# Shaping a minibinder for a bacterial MoaD/ThiS family protein

The binder covers a patch of strands and adjoining loops on a bacterial MoaD/ThiS family protein. This surface mixes exposed hydrophobic side chains with arginines and accessible backbone groups.

Target sequence: MKVKVRLFGTLGKKFPDHDPLNGFEVEIPKDAGVNDLIDQLDIPKSKIGLVSVQGCMVKADKTLKQGDYIRIYRPIFGG

Starting binder sequence: HFLAFFFAQKSPTARRVGRIVLRMERRASSRSASRLVEAYYRYLAGMVREGEEDDALALARDMLNQFQ

This is the structural model for those sequences.
């Protein structure tokens, strides 16, 4: 199935197809979750802060659907 | 007060983030919701301090959806 992923901050620099404003399309297995998406993108968990799906903040165990729009933010270290 | 940080910013974008955090605080109806608003404030303030104001605004809008 296909989802759109927008990576914020410097997270998207790893991906040539990633547009800072529109993200990029990613194909993932059917019934994959946020954790599976992050693993497929090969982004270290230490570089992942908050995640939203369809404009709602979610935990990493959220299951994704075809056409979902995922926003991935970097962590902010301030205690 | 912690919201003063956003309203002291010259940037209209940072001030908009502050208004969204104020809405979260108004919607918070429990101790746990208020603690979440404080955590979200610190996250957004950190982004603004690092110059990521547009990203902070996008995130604040997403965060607001968690409150009633």
């Amino acid at each position: 199935m296909k989802v759109k992923v927008r990576l914020f901050g410097t997270l998207g620099k790893k991906f040539p197809d990633h547009d800072p404003l529109n993200g990029f399309e990613v194909e993932i297995p059917k019934d994959a979750g946020v954790n599976d998406l992050i693993d497929q993108l090969d982004i270290p968990k230490s570089k992942i802060g908050l995640v939203s799906v369809q404009g709602c903040m979610v935990k990493a165990d959220k299951t994704l659907k075809q056409g979902d729009y995922i926003r991935i933010y970097r962590p902010i270290f301030g205690g | 007060h912690f919201l003063a940080f956003f309203f002291a910013q010259k940037s209209p974008t940072a001030r908009r983030v502050g208004r969204i955090v104020l809405r979260m605080e108004r919607r918070a109806s429990s101790r746990s919701a208020s603690r979440l608003v404080e955590a979200y404030y610190r996250y957004l303030a950190g982004m603004v301090r690092e110059g990521e104001e547009d990203d902070a605004l996008a995130l604040a809008r997403d965060m607001l959806n968690q409150f009633q």

The 68-residue binder meets the target through helices 3 and 4 and the loop between them. Every structure and change in binding described here is computed by a model, not measured.

Each step makes one or more swaps in the incumbent, the best design so far, and they carry forward only if the variant takes its place. Target residues are always labelled as such; all others belong to the binder.

## Helices 3 and 4 against the target

Q: Step 1 is L59Q/M63F, on helix 4. L59 rests against target L50, M57 and Y73, and M63 against target M57. Does the variant gain or lose predicted affinity?

A: It loses predicted affinity, and the starting design stays. The model cannot place the variant reliably. A polar glutamine on a hydrophobic patch may be at fault, as may the bulkier phenylalanine.

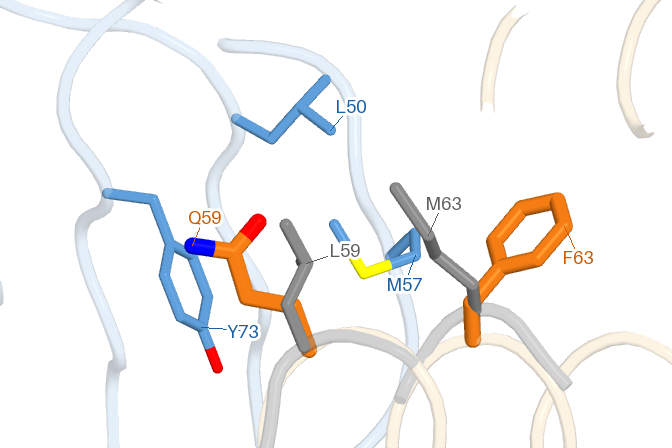
L59Q/M63F laid onto the earlier pose, with old side chains in gray, new ones in orange and target L50, M57 and Y73 in blue. In every panel, a dashed line is a polar contact in that particular model; the text goes by what most predictions agree on, which may be fewer bonds.

Q: Step 2, E50D, shortens a helix 3 acid that forms a salt bridge with target R74. Where does the variant stand in modelled binding?

A: Ahead, and it becomes the incumbent. D50 makes the same salt bridge, so the contacts alone do not explain the gain.

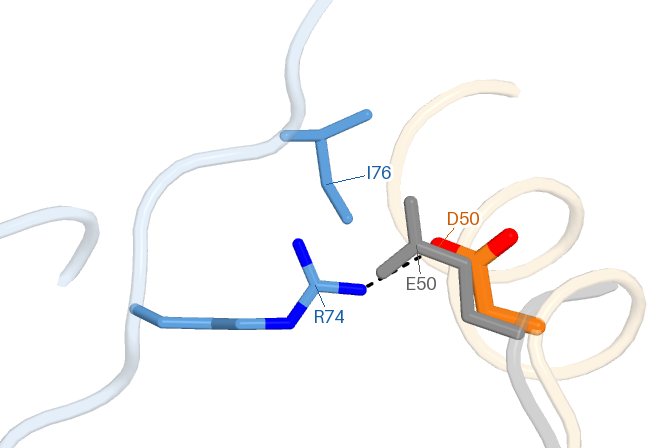
E50D beside target R74 and I76.

Q: Step 3, R42Q, removes a helix 3 charge that has no steady contact with the target. Is it positive, negative or null for predicted affinity?

A: Negative, most likely, so R42 stays. Q42 makes no lasting contact either, leaving the loss unexplained.

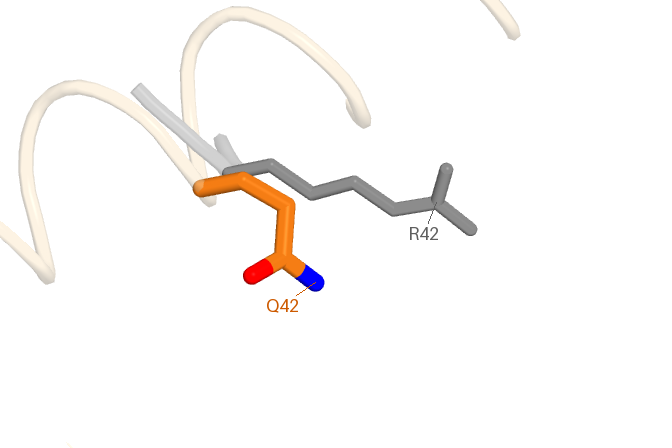
R42Q, with no target residue close enough to draw.

Q: Step 4 is Y43R/L59N. Y43 hydrogen-bonds to the backbone of target L50 and R74 and lies against target L50 and I76; L59 touches target L50, M57 and Y73. Does the pair undermine the incumbent's modelled binding?

A: Yes, severely, and it is dropped. No dependable pose emerges. Both swaps put strongly polar groups where hydrophobic surfaces met, so either could be responsible.

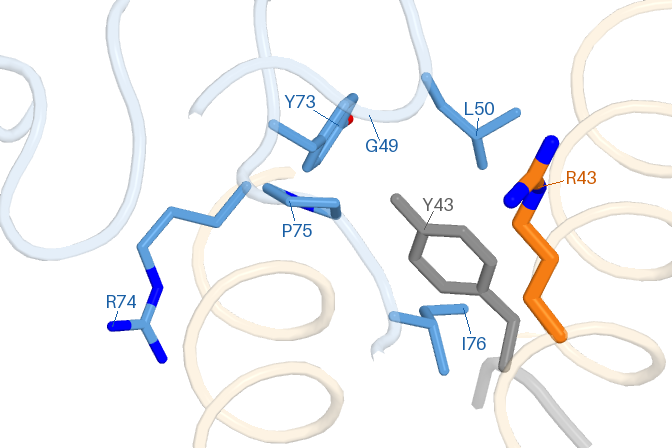
Y43R among target L50, Y73, R74, P75 and I76.

Q: Step 5, A58I, enlarges a helix 4 residue that sits against target F8. Does predicted affinity rise or fall?

A: It rises, and I58 joins D50 in the incumbent. Isoleucine keeps the contact with target F8 and also reaches target R71. The added packing seems to outweigh the loss of D55's hydrogen bond to the backbone of target G9.

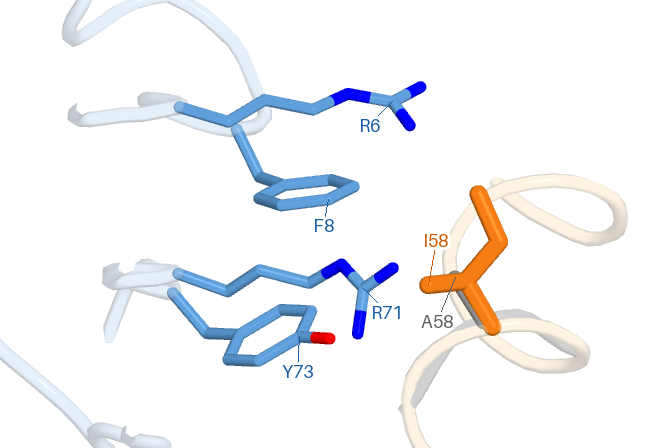
A58I with target R6, F8, R71 and Y73.

Q: Step 6 is R19E/Y43R. R19, on helix 2, has no stable target contact, while Y43 bonds to the target backbone and nestles against target L50 and I76. How does predicted binding compare with the incumbent's?

A: It falls far behind, and neither swap is kept. E19 makes no steady contact, and R43 still touches target L50 and I76 but lacks the backbone bonds. Target R74 also loses its salt bridge to D50 and its packing with E52. Y43R is the likelier cause, though it is not tested alone.

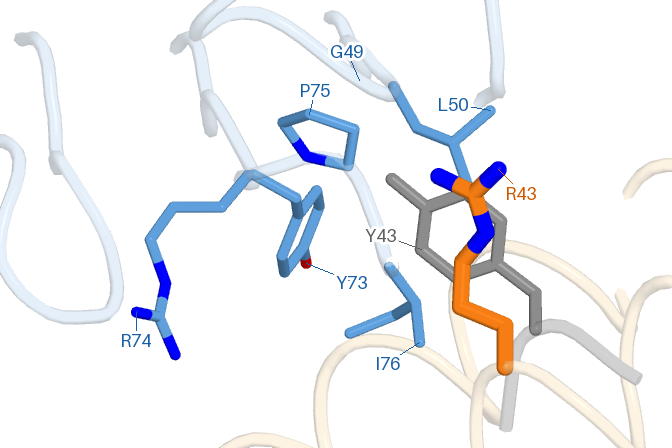
Y43R surrounded by target G49, L50, Y73, R74, P75 and I76.

## Charged contacts and their neighbours

Q: Step 7 is D50R/Q66N. D50 pairs with target R74, and Q66, on helix 4, leans on target M57. How would you rate the effect on predicted affinity?

A: Strongly negative, most likely, and the incumbent holds. The variant's placement is uncertain, but repulsion between R50 and target R74 is a plausible cause.

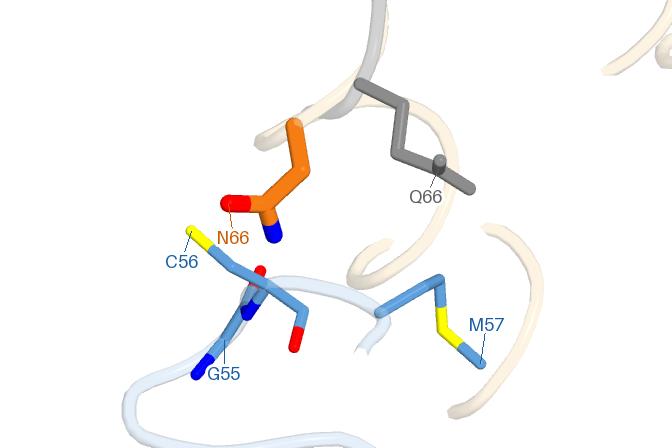
Q66N laid onto the earlier pose, near target G55, C56 and M57.

Q: Step 8 is Y40W/R42V, on helix 3. Y40 only grazes target L50 and M57, and R42 now brushes target I76. Do these swaps weaken modelled binding?

A: Yes, and both are discarded. W40 settles against target M57, while V42 has no steady contact. Since R42Q also lost ground, giving up the arginine may matter, but the tryptophan could share the blame.

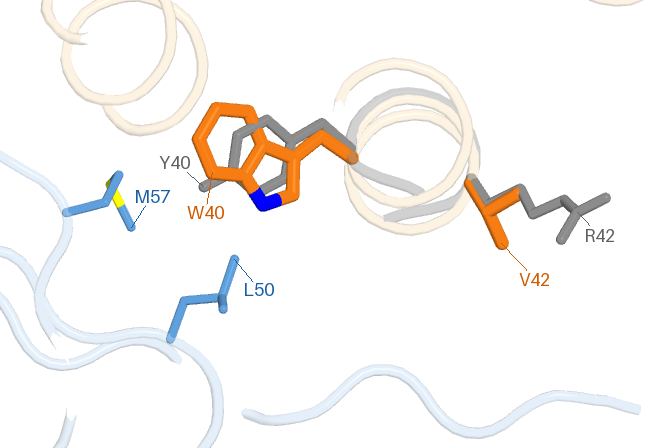
Y40W/R42V with target L50 and M57.

Q: Step 9 is E52D/D62H. Loop residue E52 lies along target R74 and forms a salt bridge with it. D62 hydrogen-bonds to target S52 and Y73, touches target S52 and G55, and pairs with target R71. Is predicted affinity gained or lost?

A: Much is lost, and the incumbent stays. The model finds no convincing pose. Histidine probably cannot reproduce D62's polar network, and the shorter D52 may fall short of target R74.

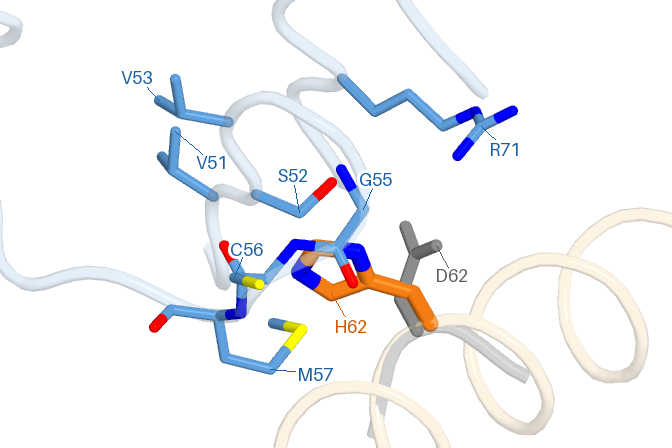
D62H laid onto the earlier pose, among target S52, G55, M57 and R71.

Q: Step 10, E52Y/L59I, replaces the loop acid that meets target R74 and the leucine covering target L50, M57 and Y73. Is modelled binding ahead of, behind or level with the incumbent's?

A: Far behind, so neither swap survives. Without a trustworthy pose, the lost charge and isoleucine's different branching both remain suspects.

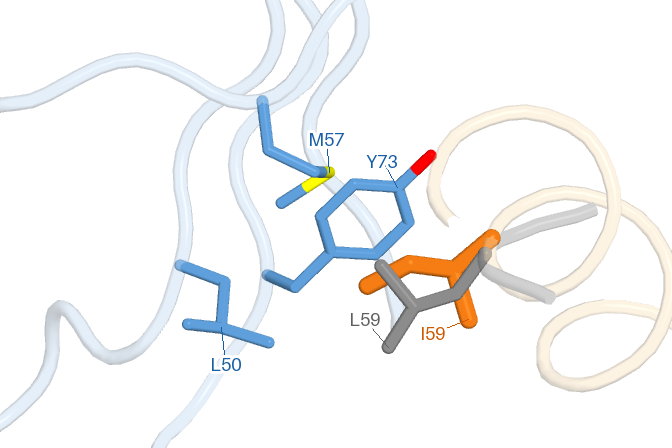
L59I facing target L50, M57 and Y73.

## The rim at target I76, M57 and F8

Q: Step 11 is G46V/Q66N. G46, on helix 3, scarcely reaches target R74 and I76, and Q66 rests on target M57. Is the pair positive, negative or null for predicted affinity?

A: Probably positive, and both swaps enter the incumbent. V46 packs against target I76, while N66 keeps touching target M57 and adds a hydrogen bond to its backbone. Packing fades between M47 and target I76, and between E52 and target R74. Either swap could supply the gain, and the result points toward D50R as the trouble in step 7.

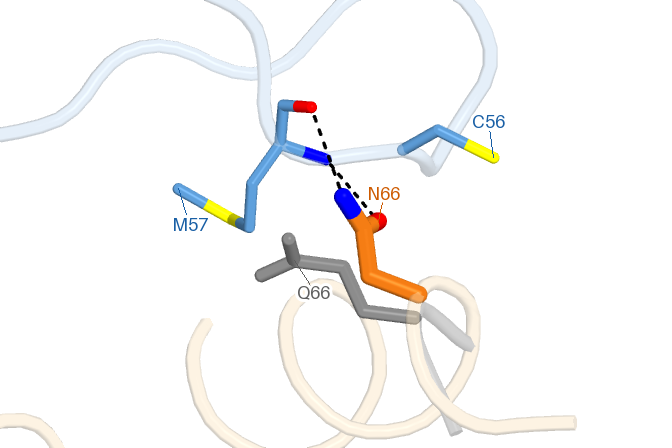
Q66N beside target C56 and M57.

Q: Step 12, I58F, puts a ring where isoleucine contacts target F8 and R71. Does it undercut the incumbent's predicted binding?

A: Yes, so I58 stays. F58 lies against target R6 and F8 and makes a backbone hydrogen bond to target Y73, while D55 regains its bond to target G9. Losing the packing on target R71 may matter, but the contacts give no clear explanation.

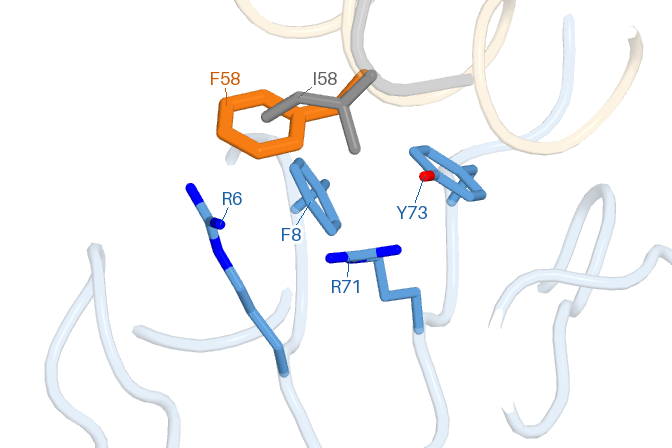
I58F with target R6, F8, R71 and Y73.

Q: Step 13 is M47F/N66K. M47 now only skims target R74 and I76; N66 touches target M57 and bonds to its backbone. Where does the variant stand in modelled binding?

A: Ahead, and both swaps carry forward. F47 presses against target R74 and I76, K66 touches target M57 without the hydrogen bond, and N65 gains contact with target C56. The ring's broad face may account for the gain, though its effect is not isolated.

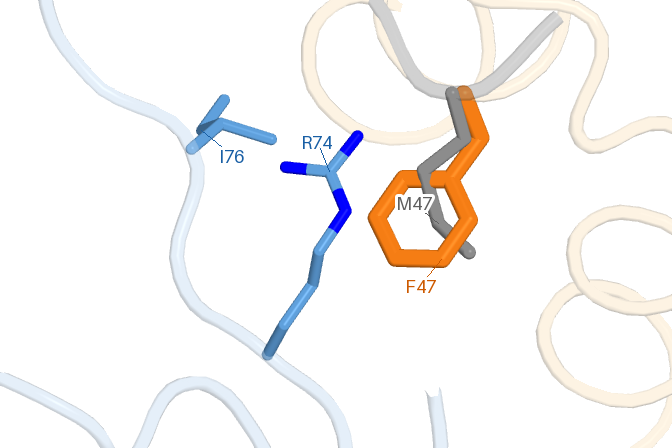
M47F beside target R74 and I76.

## Around target R74

Q: Step 14, D50E, restores the longer acid at a position paired with target R74. How does it rate for predicted affinity?

A: Null, most likely, so D50 stays. E50 keeps the salt bridge. Aspartate's advantage in step 2 may depend on the surrounding residues, which have since changed.

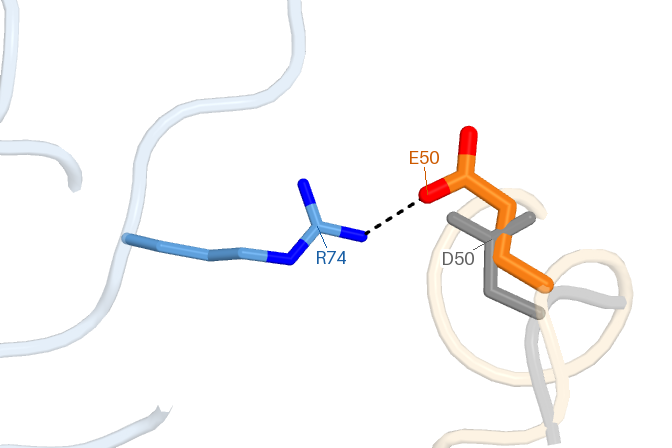
D50E next to target R74.

Q: Step 15, E52W, puts a large aromatic in place of the loop's salt bridge to target R74. Does it undermine modelled binding?

A: Yes, badly, and E52 is retained. W52 finds no steady partner on the target, and N65 loses touch with target C56. This single swap suggests that the loop's charge matters, although tryptophan's bulk may also hurt.

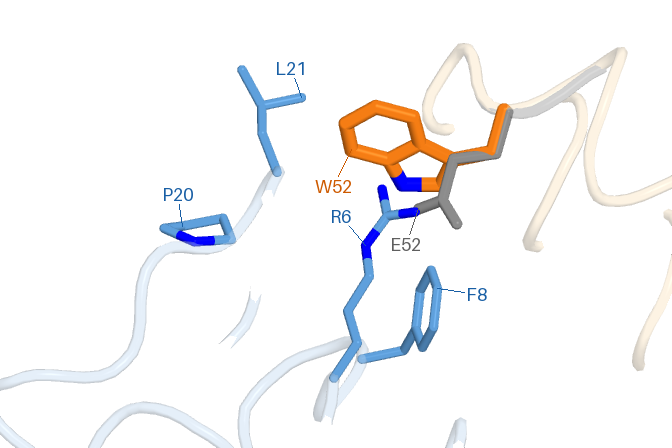
E52W with the old binder laid onto the new pose, showing target R6, F8, P20 and L21.

Q: Step 16 is D62T/K66I. D62 links target S52, R71 and Y73 through polar contacts, and K66 rests on target M57. Does the variant gain or lose predicted affinity?

A: It loses a great deal and is set aside. Its position on the target is unresolved. As in step 9, removing D62's carboxylate is a likely cause, but a second swap again clouds the reading.

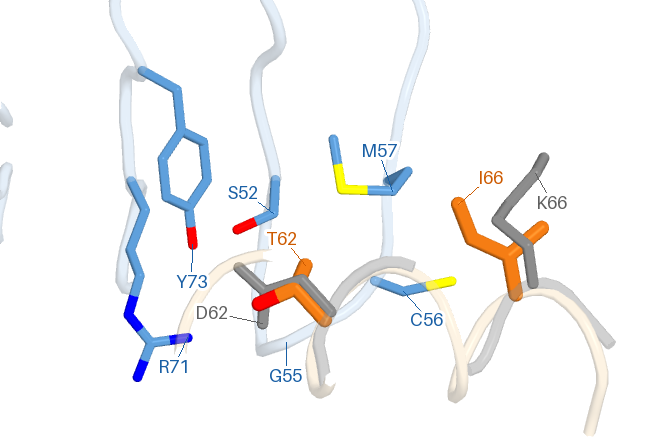
D62T/K66I laid onto the earlier pose, with target S52, M57, R71 and Y73.

Q: Step 17 is F47Q/D50T. F47 covers target R74 and I76, and D50 pairs with that same arginine. Where does predicted binding land relative to the incumbent's?

A: Far behind, and the incumbent stays. Q47 merely grazes target R71 and Y73, and T50 target R6, which suggests that the binder has shifted. Also gone are Y43's bond to target L50, V46's packing on target I76 and E52's salt bridge to target R74.

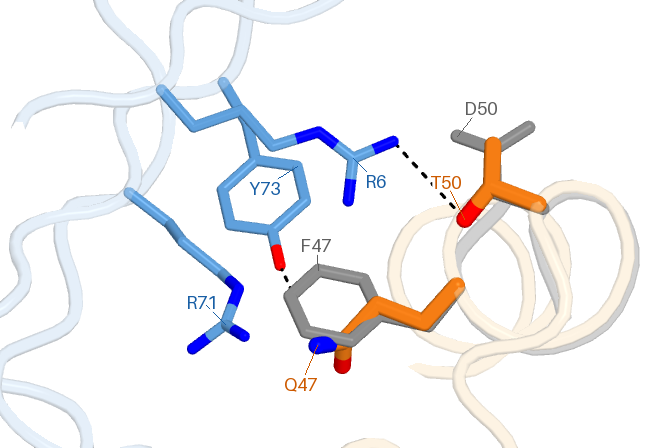
F47Q/D50T with the old binder laid onto the new pose, near target R6, R71 and Y73.

## The patch around target Y73

Q: Step 18, I58L/L59I, exchanges neighbouring isomers. I58 contacts target F8 and R71, and L59 now contacts target M57 and Y73. Is this positive, negative or null for predicted affinity?

A: Most likely very negative, so it is dropped. L58 retains only target F8, and I59 only target Y73. Y43's bond to target L50 and N65's contact with target C56 also vanish. With size unchanged, side-chain shape appears to matter.

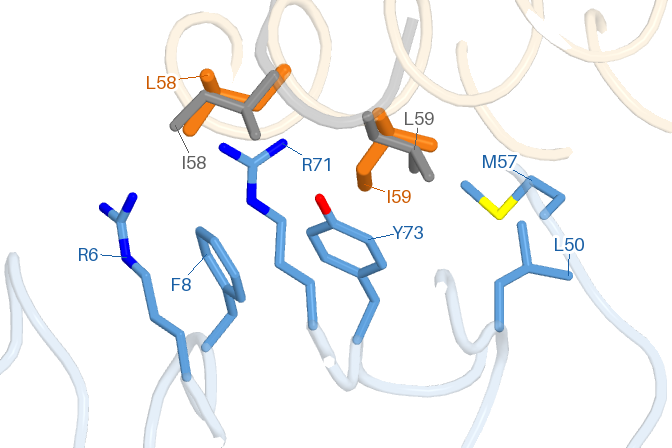
I58L/L59I with target F8, L50, M57, R71 and Y73.

Q: Step 19, L59Y, brings an aromatic ring to the leucine's place against target M57 and Y73. Does it undermine the incumbent's modelled binding?

A: Yes, heavily, and L59 stays. The model cannot settle on a pose, perhaps because tyrosine is too large for the space.

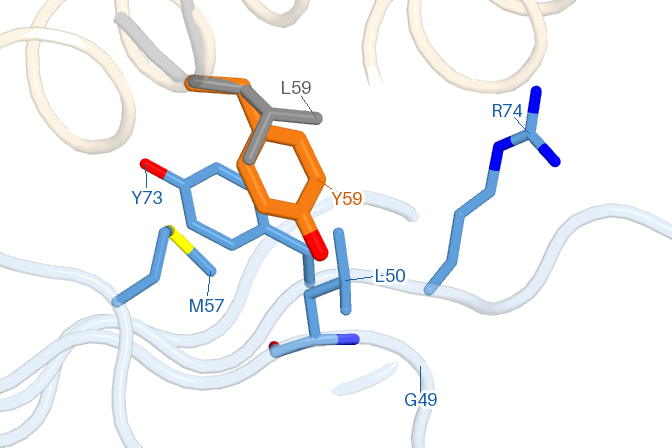
L59Y laid onto the earlier pose, among target G49, L50, M57, Y73 and R74.

## The whole interface

The best design comes from step 13 and carries G46V/M47F/E50D/A58I/Q66K. It is predicted to bind far better than the start, and the model is confident in its interface.

Final binder sequence: HFLAFFFAQKSPTARRVGRIVLRMERRASSRSASRLVEAYYRYLAVFVRDGEEDDALILARDMLNKFQ

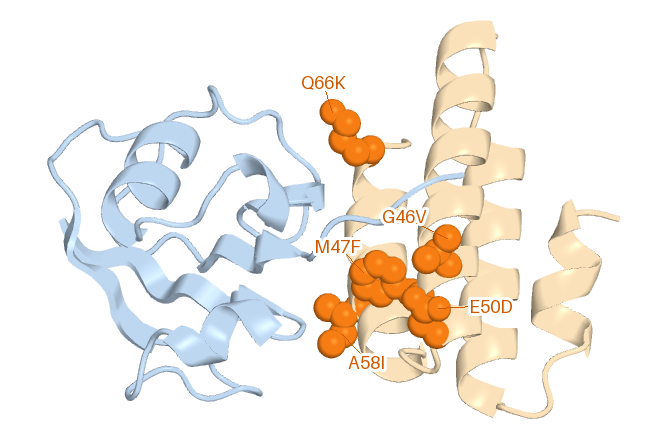
The final complex, with the target in pale blue, the binder in pale orange and side chains that differ from the start as orange spheres.

The predictions favor an interface built on Y43, L59 and D62. Tyrosine at 43 combines hydrogen bonds to the target backbone with packing on target L50, P75 and I76. Leucine at 59 fits against target M57 and Y73, and aspartate at 62 engages target S52, R71 and Y73. Every variant altering these positions fares far worse, though only 59 is changed alone.

Around target R74 and I76, the model prefers acids at 50 and 52, with valine at 46 and phenylalanine at 47, although each of those hydrophobic residues arrives with a second swap. Over target F8 and R71, it favors isoleucine at 58 above alanine or phenylalanine. Position 66 looks more permissive, since glutamine, asparagine and lysine all reach target M57.

The predictions argue against removing the acids that face the target's arginines, putting arginine at 43, or giving 59 a polar, beta-branched or aromatic side chain. They also favor keeping R42, even though it hardly touches the target.